Scientist: The target is the signal recognition particle subunit SRP19/SEC65 family protein from Methanobrevibacter sp.

Target sequence: MITIWPQYLNKNLTLKEGRKIAKEDAVKDPTLSDVERAVKRLGLKHSVQKEVSYPGKWYEKSGRILVEWEGTKLELIREVSSEIKQMRN

Starting nanobody, numbered sequentially along the chain: QVQLQESGGGLVQAGGSLRLSCAASGSDFFIIQMGWYRQAPGKQREFVAISAGSQIQYAGSVKGRFTISRDNAKNTVYLQMNSLEPEDTAVYYCNVRRYAEDYWGQGTQVTVSA

Here is the predicted structure of the unmutated complex.
Amino acid sequence: MITIWPQYLNKNLTLKEGRKIAKEDAVKDPTLSDVERAVKRLGLKHSVQKEVSYPGKWYEKSGRILVEWEGTKLELIREVSSEIKQMRN
Amino acid sequence: QVQLQESGGGLVQAGGSLRLSCAASGSDFFIIQMGWYRQAPGKQREFVAISAGSQIQYAGSVKGRFTISRDNAKNTVYLQMNSLEPEDTAVYYCNVRRYAEDYWGQGTQVTVSA
Repeated sequence: MITIWPQYLNKNLTLKEGRKIAKEDAVKDPTLSDVERAVKRLGLKHSVQKEVSYPGKWYEKSGRILVEWEGTKLELIREVSSEIKQMRN
Repeated sequence: QVQLQESGGGLVQAGGSLRLSCAASGSDFFIIQMGWYRQAPGKQREFVAISAGSQIQYAGSVKGRFTISRDNAKNTVYLQMNSLEPEDTAVYYCNVRRYAEDYWGQGTQVTVSA
């Protein structure tokens, strides 16, 4: 299971703040719901943890998605981000 | 960039079977969404089957007769076509979706004679 935090693909965050992909590949302010919908559209088995905070931001309960994935973590983050971009068009 | 190569098409009598293959290449990467579409002369390209993660879907007209499968180690998708009918005659196209972009093969002809 691979953990995906919405912060990983957030264009408005710096790399130190948790973004894991290039800004050009990221999306503005993705929600947990956006991530879950993208994971569903990709056909991936997953679970949602709503009441957890990204490390270092205990006051902000963004939640996270746990995903079954056979590729690399960066490939998964980029697939999810690309799917959200498509969903928002 | 993803390149796709279909194979396994040909001429078969009604009631027969064919197995199509499509290999994706271009770099070492995992492809999550692979599928098959077909286009008969004078018609629009239509959906046949898709394998997306753990999910498999078929067009109603082929369900029960066609089976999609894949070998992730080879980035290859297969379409086993049984109980073929003349109406299945078409060019069959492999499709891959990566980072929300669609890639298409050049197609392989399947012809089903009465």

Colleague: Every structure and binding outcome here is a computational prediction, and none comes from an experiment.

Scientist: What does Arg98His do, in the binder's CDR3 loop?

Colleague: It is predicted to be deleterious. Arg98 forms a salt bridge with Glu75 on a target helix, whereas the shorter, mostly uncharged histidine hydrogen-bonds to target Glu79. Elsewhere, binder Ile32 comes off target Leu42, and binder Ser54 loses its backbone-to-backbone hydrogen bond with target Gly43. The starting design remains the baseline.

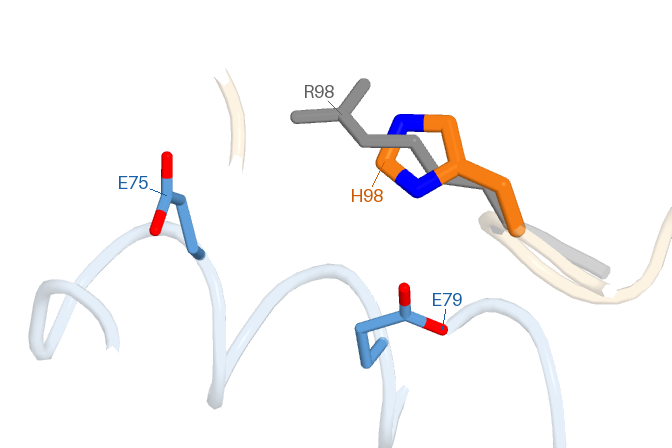
Arg98His beside target Glu75 and Glu79, with the old side chain gray, the new one orange and target residues blue. Only one of the repeated predictions is pictured each time, with dashes for its possible hydrogen bonds; some don't hold up in repeat predictions, and the text doesn't count them.

Scientist: What about Ser54Val + Arg98Asp, in CDR2 and CDR3?

Colleague: That pair is predicted to be strongly deleterious. The mutant has no reliable placement on the target, so its contacts are unknown. Valine lacks the hydroxyl that Ser54 offers to target Gly43, and aspartate would bring a negative charge near target Glu75 and Glu79. Repulsion is plausible, but the two effects cannot be separated.

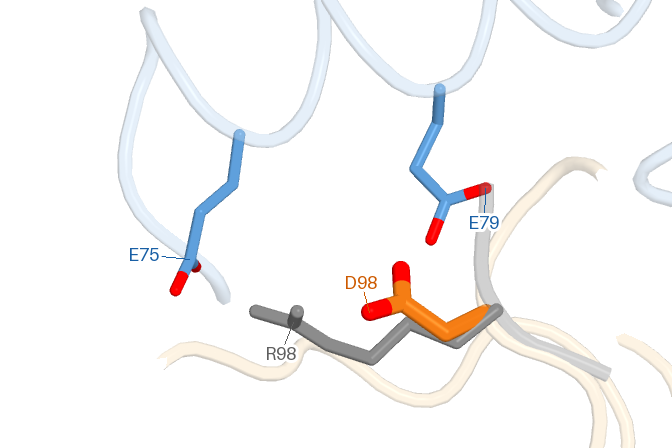
Arg98Asp laid onto the earlier design's pose, near target Glu75 and Glu79.

Scientist: And Gly53Arg + Tyr99Phe, in the same loops?

Colleague: The predicted effect is severely deleterious, with no dependable bound structure. In the baseline, Gly53 grazes target Leu42, Gly43 and Leu44, while Tyr99 rests against target Arg78 and Glu79 and hydrogen-bonds to the latter through its backbone. Arginine may crowd CDR2, or the tyrosine hydroxyl may matter.

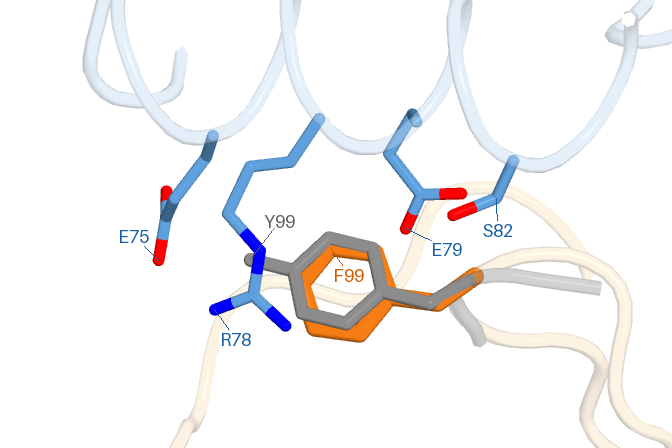
Tyr99Phe with target Glu75, Arg78, Glu79 and Ser82.

Scientist: How does Tyr99His fare alone?

Colleague: It is predicted to be highly deleterious. This single replacement leaves the binder without a convincing position on the target. Histidine keeps a ring, but a smaller, more polar one, which probably covers the side chains of target Arg78 and Glu79 less well.

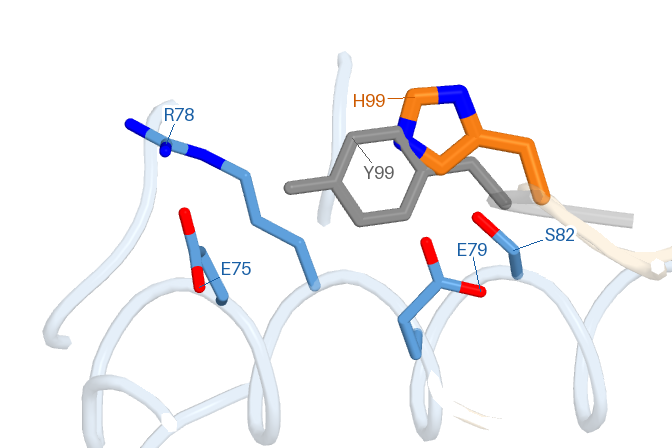
Tyr99His beside target Glu75, Arg78, Glu79 and Ser82.

Scientist: What happens with Ser54Ile + Ala100Gln?

Colleague: Together they are predicted to be beneficial, and this mutant becomes the baseline. Ile54 gives up serine's side-chain hydrogen bond but keeps the backbone pairing with target Gly43 and the packing against Lys45. In CDR3, Ala100 touches only target Ser82, whereas the longer glutamine also reaches Glu83 and Gln86, hydrogen-bonding to Glu83.

Binder Gln55 gains a hydrogen bond to the backbone of target Lys40. Binder Arg97 loses its salt bridge with target Glu83 but also escapes the like charge of target Arg41. Broader coverage of the helix may help, though neither replacement can be credited alone.

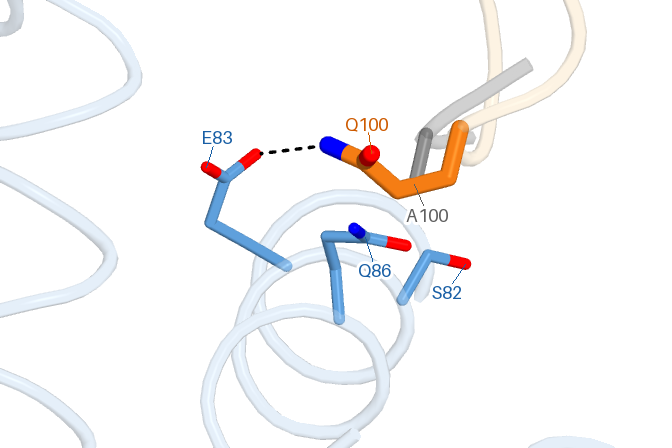
Ala100Gln with target Ser82, Glu83 and Gln86.

Scientist: On that baseline, what does Arg98Leu do?

Colleague: Leucine is predicted to be strongly deleterious, and no trustworthy complex emerges. It cannot form arginine's salt bridge with target Glu75, and its greasy side chain is presumably a poor partner for that acidic patch.

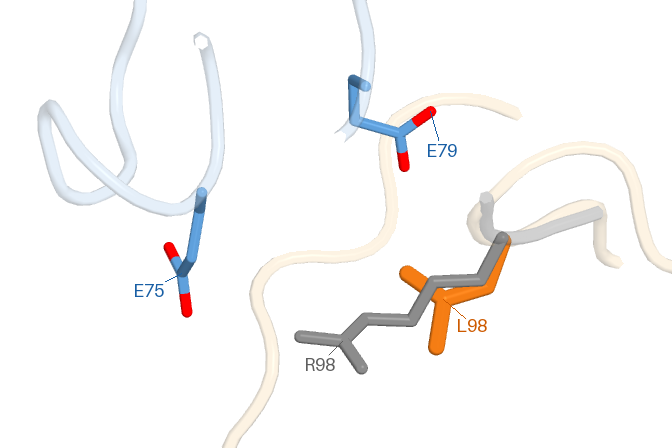
Arg98Leu near target Glu75 and Glu79.

Scientist: What about Phe30Met + Ile54Val, in CDR1 and CDR2?

Colleague: This mutant is predicted to be severely deleterious. Met30 lies against target Trp69, Glu70 and Gly71 just as phenylalanine does, and Val54 keeps isoleucine's contacts. Binder Gln55 loses its bond to target Lys40, while binder Ile32 gains packing with target Leu42 and Glu79. These shifts do not readily explain so large a drop.

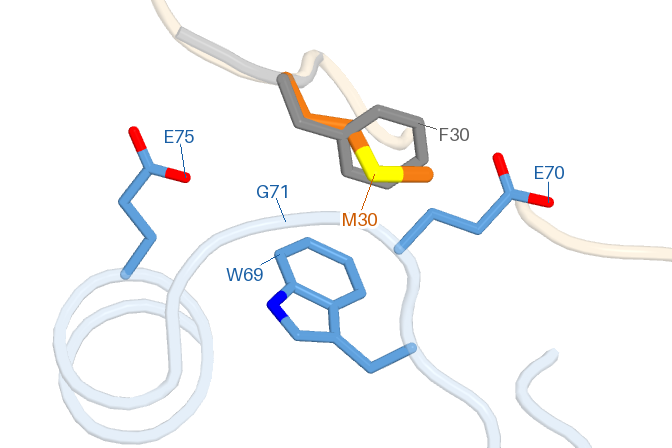
Phe30Met with target Trp69, Glu70, Gly71 and Glu75.

Scientist: And Phe30Asn by itself?

Colleague: The prediction is strongly deleterious. Asparagine still meets target Trp69 and Gly71 but no longer Glu70, which also loses its hydrogen bond from binder framework residue Asn72. Binder Gln55 and Ile32 change contacts as in the previous mutant. A broad aromatic face likely fits this target loop better than a small polar amide.

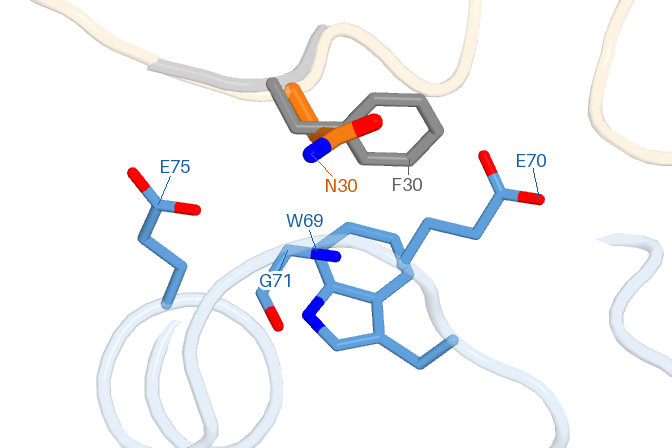
Phe30Asn beside target Trp69, Glu70, Gly71 and Glu75.

Scientist: How does Phe30Lys + Ala52Phe + Gln100Gly turn out?

Colleague: It is predicted to be highly deleterious, despite some new contacts. Lys30 keeps the loop packing and adds a salt bridge with target Glu70. In CDR2, Phe52 presses against target Leu42 and Gly43, which alanine only brushes. Gly100, however, trades all of glutamine's contacts for a backbone hydrogen bond to target Gln86. Binder Arg97 also bonds to that residue, and binder Gln55 lets go of target Lys40. The lost ring at 30 or side chain at 100 may outweigh the gains.

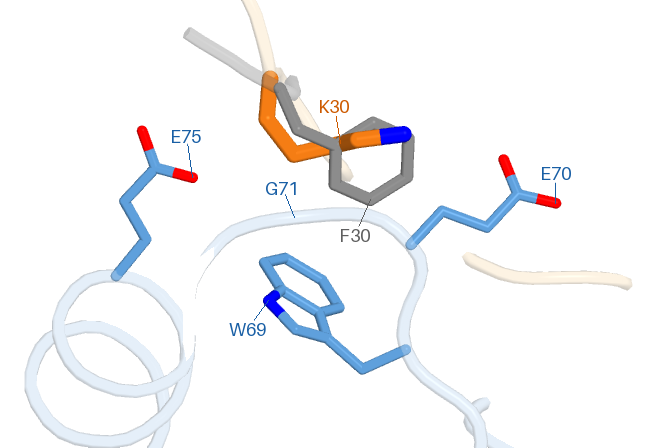
Phe30Lys with target Trp69, Glu70, Gly71 and Glu75.

Scientist: What of Ile54Phe + Arg98Lys + Tyr99Trp?

Colleague: The combination is predicted to be severely deleterious, with no credible binding arrangement. Each replacement keeps its broad character, whether hydrophobic, positive or aromatic, but changes size or reach. Shape therefore seems to matter at one or more of these positions.

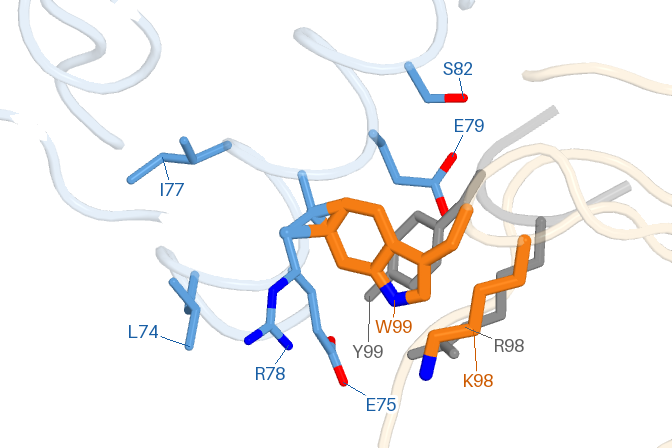
Tyr99Trp and Arg98Lys amid target residues including Glu75, Arg78, Glu79 and Ser82.

Scientist: And Phe29Tyr + Tyr99Lys?

Colleague: A strongly deleterious effect is predicted, and the mutant cannot be placed reliably. Phe29 in CDR1 makes only glancing contact with target Glu75. Lysine at 99 removes the ring lying against target Arg78 and would put a like charge near it. That is a plausible cause, though Tyr29 may contribute.

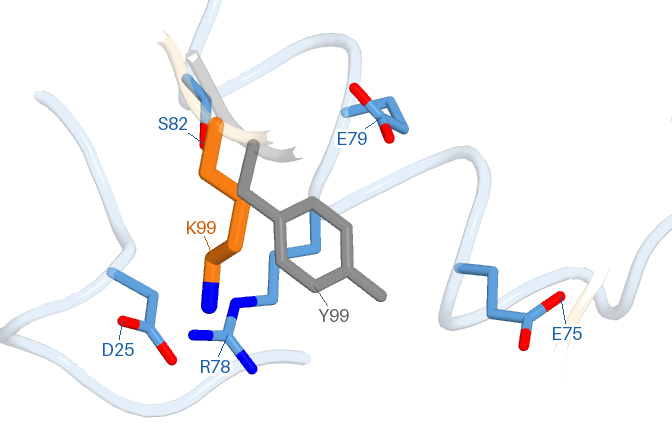
Tyr99Lys laid onto the earlier design's pose, with target Asp25, Glu75, Arg78, Glu79 and Ser82.

Scientist: What does Ile54Val + Tyr99Met give?

Colleague: It is predicted to be highly deleterious, leaving the bound geometry uncertain. Valine trims the side chain next to target Lys45, and methionine swaps a flat ring for a flexible chain. Hydrophobicity alone may be insufficient at 99, but this pair does not isolate that.

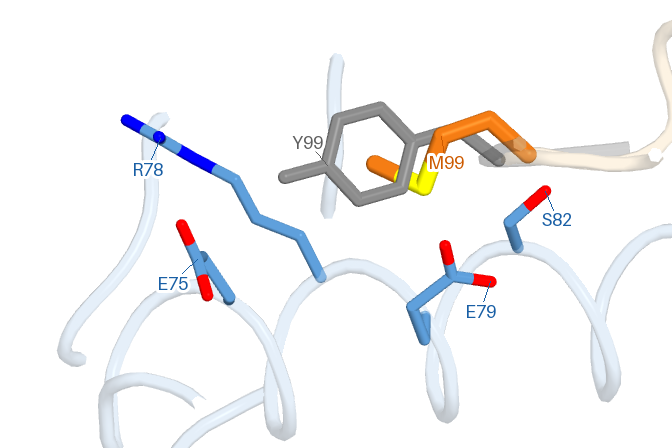
Tyr99Met near target Glu75, Arg78, Glu79 and Ser82.

Scientist: How about Phe29Ile + Ala52Arg + Arg98Pro?

Colleague: This set is predicted to be beneficial, and all three enter the baseline. Ile29 sits more fully against target Glu75, and the backbone of binder Phe30 gains a hydrogen bond to that glutamate. Arg52 lies along target Leu42 and hydrogen-bonds to the backbone of target Arg41, which alanine's methyl cannot do.

Meanwhile, Pro98 gives up the salt bridge and only skims target Glu79, and binder Gln100 loses its packing against target Glu83. The gains apparently outweigh these losses, but that need not mean each replacement helps.

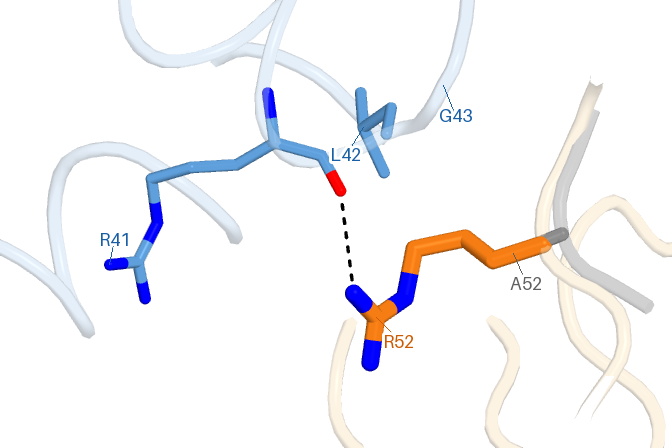
Ala52Arg with target Arg41, Leu42 and Gly43.

Scientist: From there, what does Arg52Gln + Tyr99Ala do?

Colleague: The pair is predicted to be severely deleterious, and no clear binding mode remains. Glutamine may be too short to reach the backbone of target Arg41, while alanine strips away the ring that covers target Arg78 and Glu79. Either could be responsible.

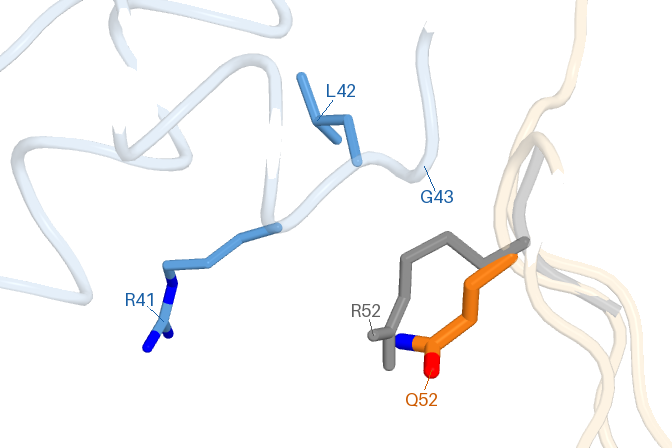
Arg52Gln laid onto the earlier design's pose, near target Arg41, Leu42 and Gly43.

Scientist: And Arg52Ser alone?

Colleague: Serine is predicted to be strongly deleterious, again without a reliable complex. This isolates position 52 as important in the current baseline. Serine can donate a hydrogen bond, but it probably lacks the length to span target Leu42 and reach the Arg41 backbone.

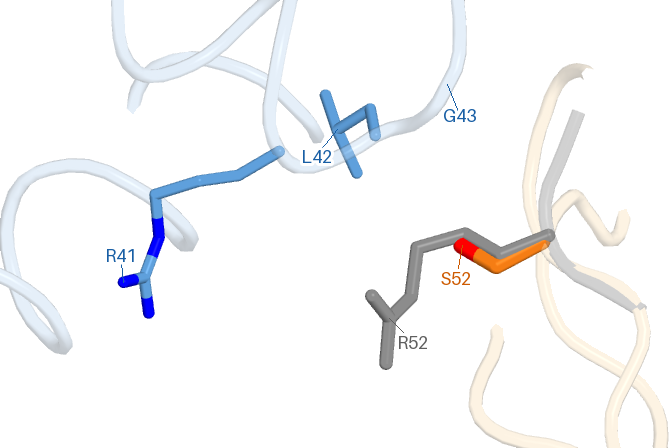
Arg52Ser laid onto the earlier design's pose, beside target Arg41, Leu42 and Gly43.

Scientist: What happens with Pro98Arg?

Colleague: The reversal is predicted to be beneficial and gives the new baseline. Arginine restores the salt bridge with target Glu75, although binder Ile29 no longer packs against that residue. This suggests that proline was a cost carried by the replacements that came with it.

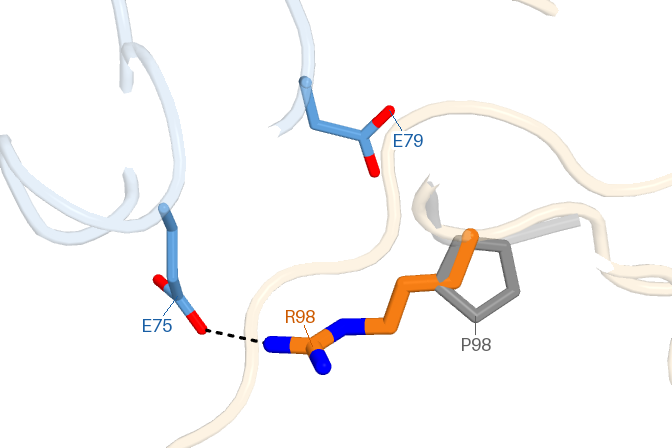
Pro98Arg with target Glu75 and Glu79.

Scientist: What about Ile54Gln + Tyr99Gln + Gln100Asn?

Colleague: That mutant is predicted to be highly deleterious, even with new polar contacts. Gln54 adds packing with target Leu44 and hydrogen bonds to the backbone of target Lys45 and Glu68. Asn100 bonds to target Ser82 instead of Glu83, which now forms a salt bridge with binder Arg52.

Gln99 bonds through its backbone to target Glu79 and Ser82 but loses tyrosine's packing, which in this baseline spans target Glu75, Arg78 and Glu79. Binder Phe30 and Gln55 also lose their bonds to target Glu75 and Lys40, respectively. The new hydrogen bonds may compensate poorly because polar groups must shed water to form them.

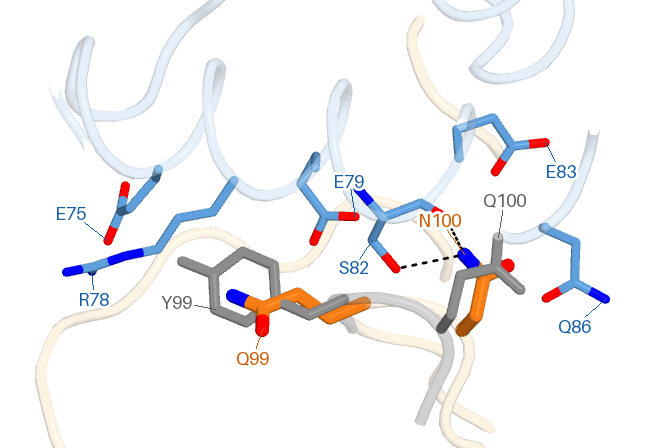
Tyr99Gln and Gln100Asn with target Glu75, Arg78, Glu79, Ser82, Glu83 and Gln86.

Scientist: How does Tyr99Ile fare?

Colleague: It is predicted to be severely deleterious. Isoleucine keeps the backbone bond and packing with target Glu79 but misses Glu75 and Arg78. Target Glu75 also loses its hydrogen bond with binder Phe30 and its salt bridge with binder Arg98, so the tyrosine may help hold neighbouring contacts in place.

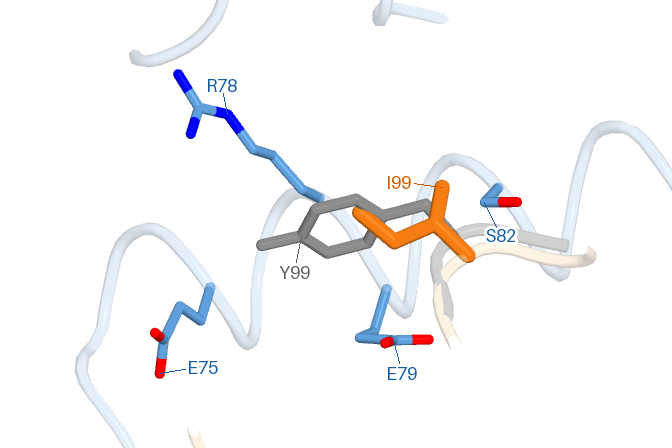
Tyr99Ile beside target Glu75, Arg78, Glu79 and Ser82.

Scientist: Which design is best overall?

Colleague: It is the baseline reached with Pro98Arg, which differs from the start by Phe29Ile + Ala52Arg + Ser54Ile + Ala100Gln. Together these are predicted to be strongly beneficial, and the interface is modelled with confidence.

Final sequence: QVQLQESGGGLVQAGGSLRLSCAASGSDIFIIQMGWYRQAPGKQREFVAISRGIQIQYAGSVKGRFTISRDNAKNTVYLQMNSLEPEDTAVYYCNVRRYQEDYWGQGTQVTVSA

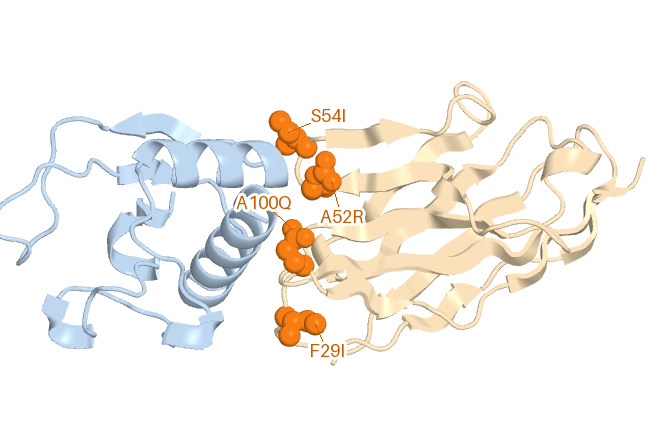
The whole final complex, with the target pale blue, the binder pale orange and side chains that differ from the start as orange spheres.

Scientist: So what does this target want from a binder?

Colleague: Along the target helix from Glu75 to Gln86, the predictions favor a CDR3 with arginine at 98 for the salt bridge and tyrosine at 99 for broad packing. Against the target loop from Trp69 to Gly71, they favor an aromatic Phe30, flanked by binder Ile32 and Asn72. Along target Lys40 to Lys45, they favor a long Arg52 in a CDR2 that hydrogen-bonds to the target backbone through positions 52, 54 and 55. Binder Ile29, Ile54 and Gln100 belong to the favored design, but their individual worth is unresolved.

The predictions argue against shortening binder Arg52, putting a small polar residue at 30 or removing the positive charge at 98. Above all, they favor keeping Tyr99, since every mutant that replaces it, alone or in combination, is predicted to be strongly deleterious.